Researcher: The target is the sulfur carrier subunit of molybdopterin synthase from Eurotiomycetidae, with this sequence: MTGPANNPRTGIGRQTPTSSSSHNLHSKAMATHSSNPVSQGTFTIHYFATASQFTTKNTECLPAPLPLAQLSPLLEERYPGIREKVLVSCGVSLDGEYVDVEEDAQTIIQAGSEVAIIPPVSSG

The starting design is a 67-residue minibinder: PSRSYYFRVLRMFRRIIVRLARNDPELRREVESRIRYAENNAISDEEFERLIDYLISAIWEARRRNQ

The predicted pose of the binder on its target:
Amino acid sequence: MTGPANNPRTGIGRQTPTSSSSHNLHSKAMATHSSNPVSQGTFTIHYFATASQFTTKNTECLPAPLPLAQLSPLLEERYPGIREKVLVSCGVSLDGEYVDVEEDAQTIIQAGSEVAIIPPVSSG
Amino acid sequence: PSRSYYFRVLRMFRRIIVRLARNDPELRREVESRIRYAENNAISDEEFERLIDYLISAIWEARRRNQ
């Protein structure tokens, strides 16, 4: 049910009737705007393979701006154990550019950016 | 996952691979060909997942070659 903002289709049986001019009513507007502006002040992170299994998510939005060096601590706070069990073996990309989180200390993840957590292929 | 999510991921991986494999035109052509096929055809979710796995492998191979 990913319709336009003016579409009142979010769970018709029990959905909010409108998504128009009252932004204050939609602090929880994830149900109405799949590609909508609720990502303002956030960046998107994508999890693959073991990272997706650990977080139980394919993707989510996180607060921006965020210093790149603070990504690993932020993820550890949200998903205890992720640094040691997943991130230690992962590559990380920011807006299509592979980054070294520990050596790119000056980089800031901006609102609207995309981050990908890319574990190695299974090596057994 | 939705089809729009899959295409967002494919576009992201395309960007990554183009940059990592700038000196490997065969890999870039293969990746582009596979992504174009997915964009122009109705492929299944299982086919998307396999393509994503292929792209992850291609990323790690390109990284290894750059070392």

How does it sit on the target?

Modeller: The structures and binding outcomes here are all computed, with no measurements behind them. The binder uses its first and third helices. Its Val9, Met12, Phe13, Ile52 and Ile56 gather around target Phe48, on a strand, while its Ile16, Leu20, Ile59 and Arg63 meet target Tyr98, in a loop. Binder Trp60 lies against target Pro119 and Pro120, and binder Arg8 forms a salt bridge with target Glu114.

Researcher: What happens with glutamate in place of Ala42 and histidine in place of Arg63?

Modeller: This variant is predicted to bind better, and it becomes the working design. Binder position 42, in a loop, has no lasting target contact either way. On the third helix, histidine rests against target Tyr98 as arginine does, while binder Ile16 loses that tyrosine. A compact ring may suit an aromatic neighbour, but neither edit can be credited separately.

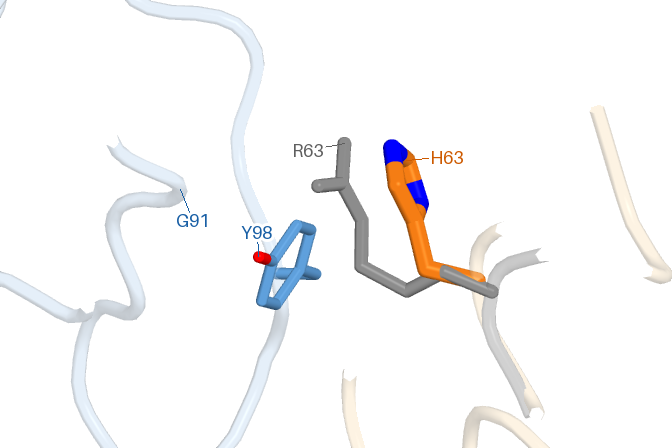
Histidine in place of Arg63, with the old side chain gray, the new one orange, and target Gly91 and Tyr98 blue. Here and below, any dashes link polar atoms that lie close in one sampled model; the text counts only contacts that most of the models share.

Researcher: How about tryptophan in place of Phe13, with valine in place of Ile56?

Modeller: Predicted binding is much weaker, so both are dropped. Tryptophan keeps phenylalanine's contacts with target Phe48 and Ile118. Valine retains target Ile118 but loses Phe48 and Val121. The shorter side chain may leave a gap, or the larger ring may crowd the interface.

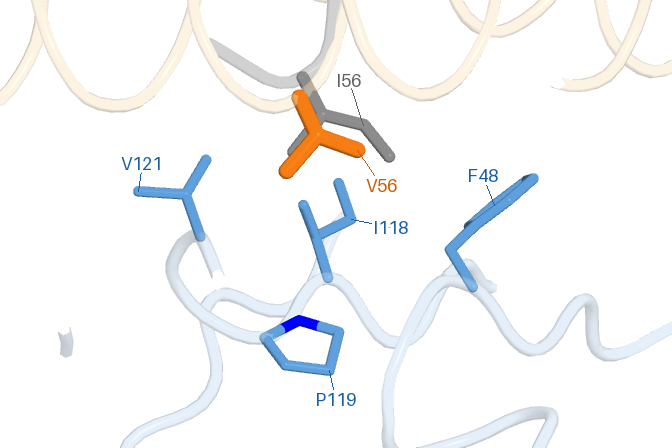
Valine in place of Ile56, with target Phe48, Ile118, Pro119 and Val121.

Researcher: And methionine in place of His63?

Modeller: It is predicted to bind worse, and histidine stays. Methionine still meets target Tyr98, but binder Ile59 no longer does. Histidine's rigid ring may organise this patch better than a flexible chain.

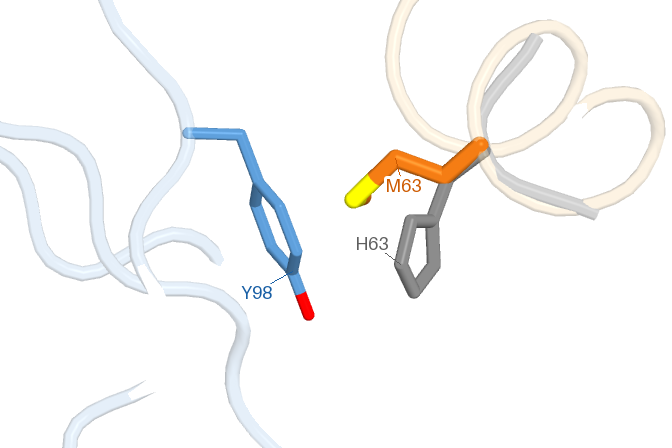
Methionine in place of His63, beside target Tyr98.

Researcher: What does alanine in place of Ser57 do?

Modeller: Predicted binding is about the same. Either residue on the third helix only grazes target Val121, so the hydroxyl seems to add little. The working design keeps serine.

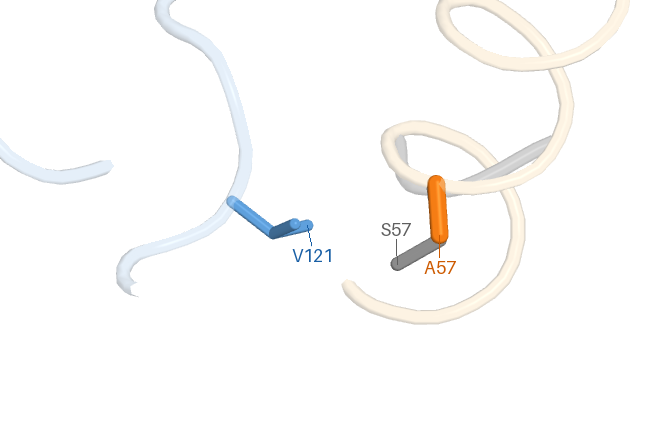
Alanine in place of Ser57, near target Val121.

Researcher: What about glutamate in place of Tyr5?

Modeller: The variant is predicted to bind far worse and is set aside. Tyrosine, early in the first helix, lies against target Thr59, which glutamate hardly reaches. Binder Phe13 also loses target Ile118. The broad ring probably supplies packing that a smaller, charged side chain cannot, helping to seat the helix.

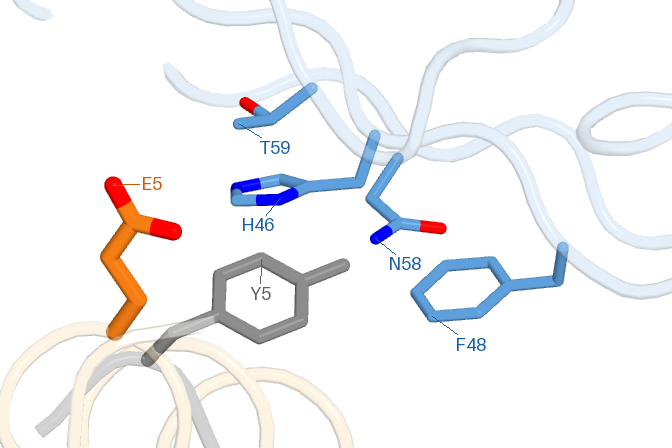
Glutamate in place of Tyr5, with target His46, Phe48, Asn58 and Thr59.

Researcher: How does valine in place of Ile16 fare?

Modeller: Predicted binding is stronger, and valine joins the working design. Isoleucine on the first helix contacts target Ser93 and Gly96, whereas valine contacts Gly96 and Tyr98. Being one carbon smaller may let it settle more comfortably against this loop while staying hydrophobic.

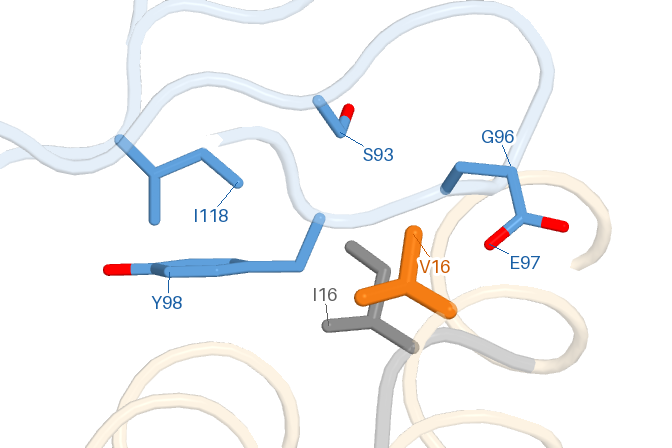
Valine in place of Ile16, with target Ser93, Gly96 and Tyr98.

Researcher: And valine in place of Ile52?

Modeller: That is predicted to bind much worse, so isoleucine remains. From the third helix, isoleucine presses against target Phe48, while valine only brushes it. Binder Tyr5, Met12 and Phe13 also lose packing against target Asn58, His46 and Ile118, respectively. Isoleucine's extra reach appears to support the seating of the first helix too.

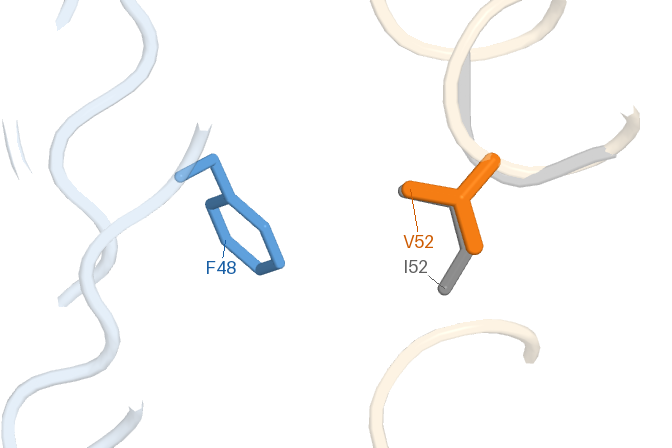
Valine in place of Ile52, beside target Phe48.

Researcher: What follows from proline in place of Arg19?

Modeller: Predicted binding is far weaker, and the edit is discarded. Arginine hydrogen-bonds to the backbone of target Gly96 and forms a salt bridge with Glu97. Proline holds no stable contact, and binder Phe13 loses target Ile118. Lacking a backbone amide hydrogen, proline may also distort the first helix.

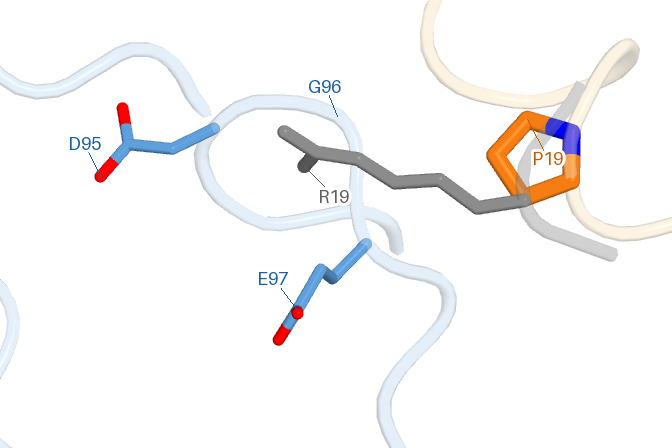
Proline in place of Arg19, with target Asp95, Gly96 and Glu97.

Researcher: What about leucine in place of Met12?

Modeller: It is predicted to bind worse, so methionine stays. Methionine reaches from the first helix to target His46, Phe48 and Ala116, while leucine only skims the surface. Binder Tyr5 and Val16 lose target Asn58 and Tyr98, although binder Arg19 and Ile59 gain packing against target Gly96 and Ile118. An unbranched, flexible chain probably fits these strands better.

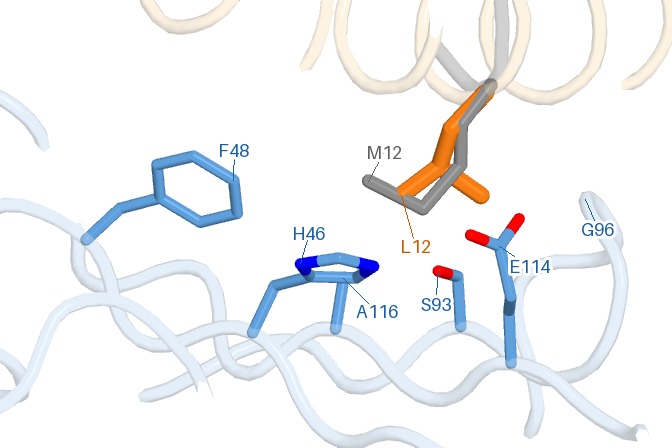
Leucine in place of Met12, with target His46, Phe48, Ser93, Gly96, Glu114 and Ala116.

Researcher: And methionine in place of Ile52, together with lysine in place of Asp53?

Modeller: Predicted binding is much weaker, and neither is kept. Methionine loses isoleucine's contact with target Phe48. Lysine just grazes target Val121, where aspartate has no regular contact. Binder Arg8 and Val16 also lose packing against target Glu114 and Tyr98. The loss at target Phe48 echoes the Val52 variant, though lysine may share the blame.

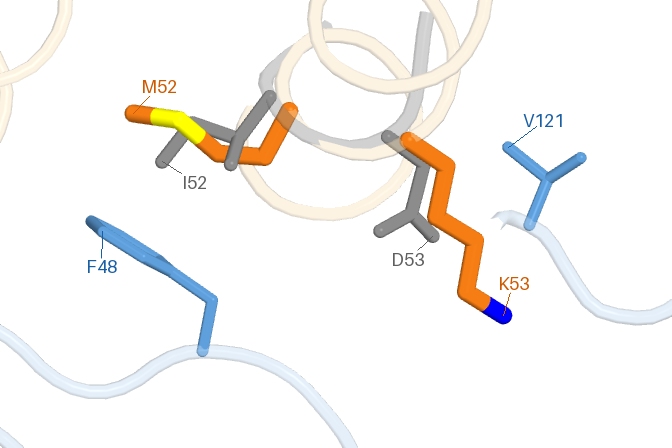
Methionine in place of Ile52 and lysine in place of Asp53, with target Phe48 and Val121.

Researcher: What does glutamate in place of Arg8 do?

Modeller: This variant is predicted to bind far worse, so arginine remains. The first helix loses its salt bridge and packing with target Glu114, and two negative charges now sit close together, probably repelling each other. Binder Val16 also loses target Tyr98.

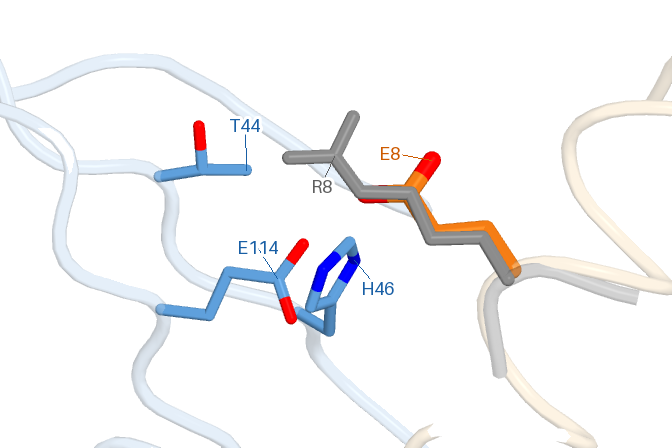
Glutamate in place of Arg8, with target Thr44, His46 and Glu114.

Researcher: How about tyrosine in place of Phe13?

Modeller: Predicted binding is far weaker, and phenylalanine stays. The variant cannot be placed reliably on the target, so its contacts are unknown. Phenylalanine sits against target Phe48 and Ile118, where an added hydroxyl might be hard to accommodate, but that is conjecture.

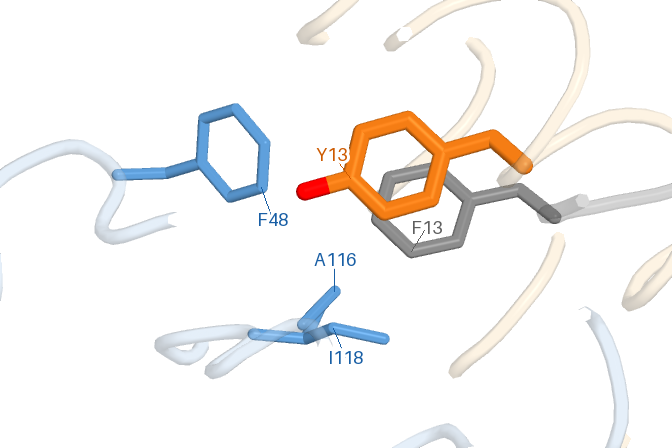
Tyrosine in place of Phe13, with target Phe48, Ala116 and Ile118.

Researcher: And serine in place of Arg15?

Modeller: It is predicted to bind better and enters the working design. Both residues lie against target Gly96, but serine adds a hydrogen bond to its backbone. Binder Val16 gains a backbone-to-backbone hydrogen bond with the same glycine, while binder Tyr5 loses packing against target Asn58. A small polar side chain may let the first helix nestle closer to the loop around target Gly96.

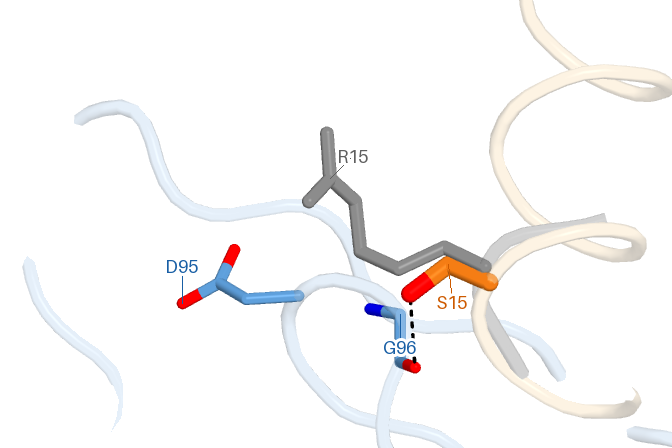
Serine in place of Arg15, with target Asp95 and Gly96.

Researcher: What happens with leucine in place of Phe13 and glycine in place of Glu46?

Modeller: Predicted binding is weaker, so the pair is dropped. Leucine keeps target Phe48 but loses Ile118, while binder Tyr5 gains a hydrogen bond to target His46. Binder position 46 makes no persistent contact either way, though glycine could loosen the third helix. This variant cannot separate the two edits.

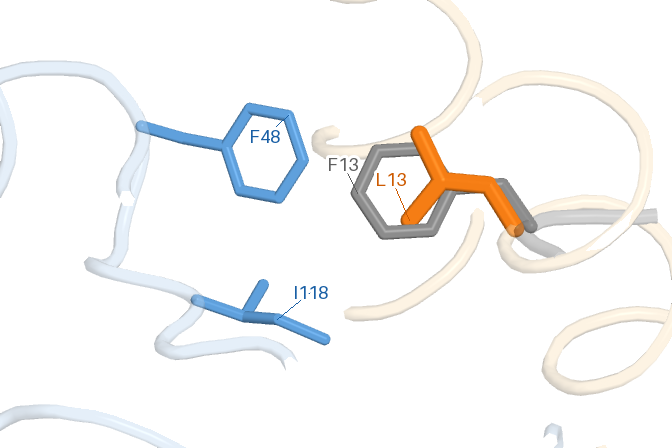
Leucine in place of Phe13, with the old binder overlaid on the new pose beside target Phe48 and Ile118.

Researcher: And leucine in place of Phe13 alone?

Modeller: That too is predicted to bind worse and is left out, so the glycine is not needed for a decline. Target Ile118 is again lost, despite binder Tyr5 gaining contacts with target His46 and Asn58. Phenylalanine's ring seems to span target Phe48 and Ile118 in a way leucine cannot.

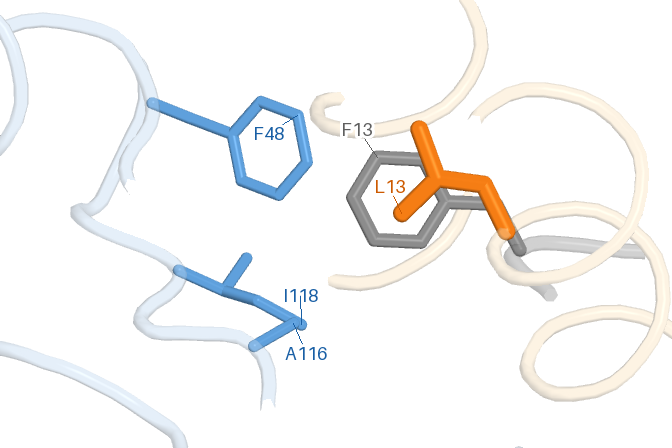
Leucine in place of Phe13, with target Phe48, Ala116 and Ile118.

Researcher: What about glutamine in place of Glu47?

Modeller: Predicted binding is essentially unchanged, and glutamate stays. Neither residue engages the target consistently from this spot on the third helix, which may be why removing the charge matters little.

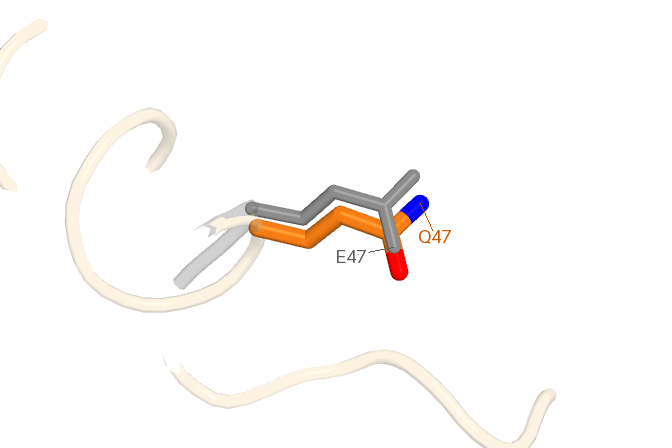
Glutamine in place of Glu47, with no target residue near enough to draw.

Researcher: Which design comes out best overall?

Modeller: The one carrying Ser15, Val16, Glu42 and His63: PSRSYYFRVLRMFRSVIVRLARNDPELRREVESRIRYAENNEISDEEFERLIDYLISAIWEAHRRNQ

It is predicted to bind far better than the starting design, and its interface is modelled with confidence.

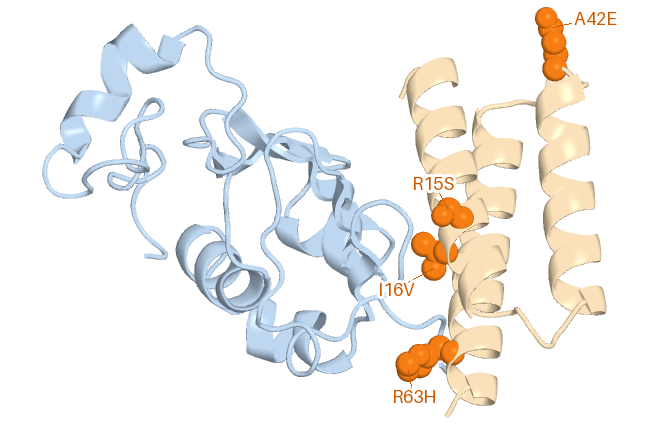
The whole final complex, with the target pale blue, the binder pale orange and side chains that differ from the start as orange spheres.

Researcher: So what does this target want from a binder?

Modeller: The predictions favor a closely fitted hydrophobic cluster over target Phe48 and Ile118, with flexible methionine at binder position 12, phenylalanine at 13 and isoleucine at 52. Binder Ile56 belongs to it too, though it is only changed alongside another edit. Around the cluster, they favor aromatic Tyr5 on the binder, and positive Arg8 and Arg19 facing target Glu114 and Glu97.

Along the target loop from Gly96 to Tyr98, they favor small side chains on the binder, polar Ser15 and hydrophobic Val16, with histidine preferred over methionine at 63. Binder Val9, Leu20, Ile59 and Trp60 add hydrophobic packing, and the tryptophan hydrogen-bonds to the backbone of target Ile118 and Pro119, but no variant tests these positions.

The predictions argue against shortening or reshaping the cluster's side chains, even conservatively, adding a hydroxyl at binder position 13, placing glutamate at 5 or 8, and putting proline at 19.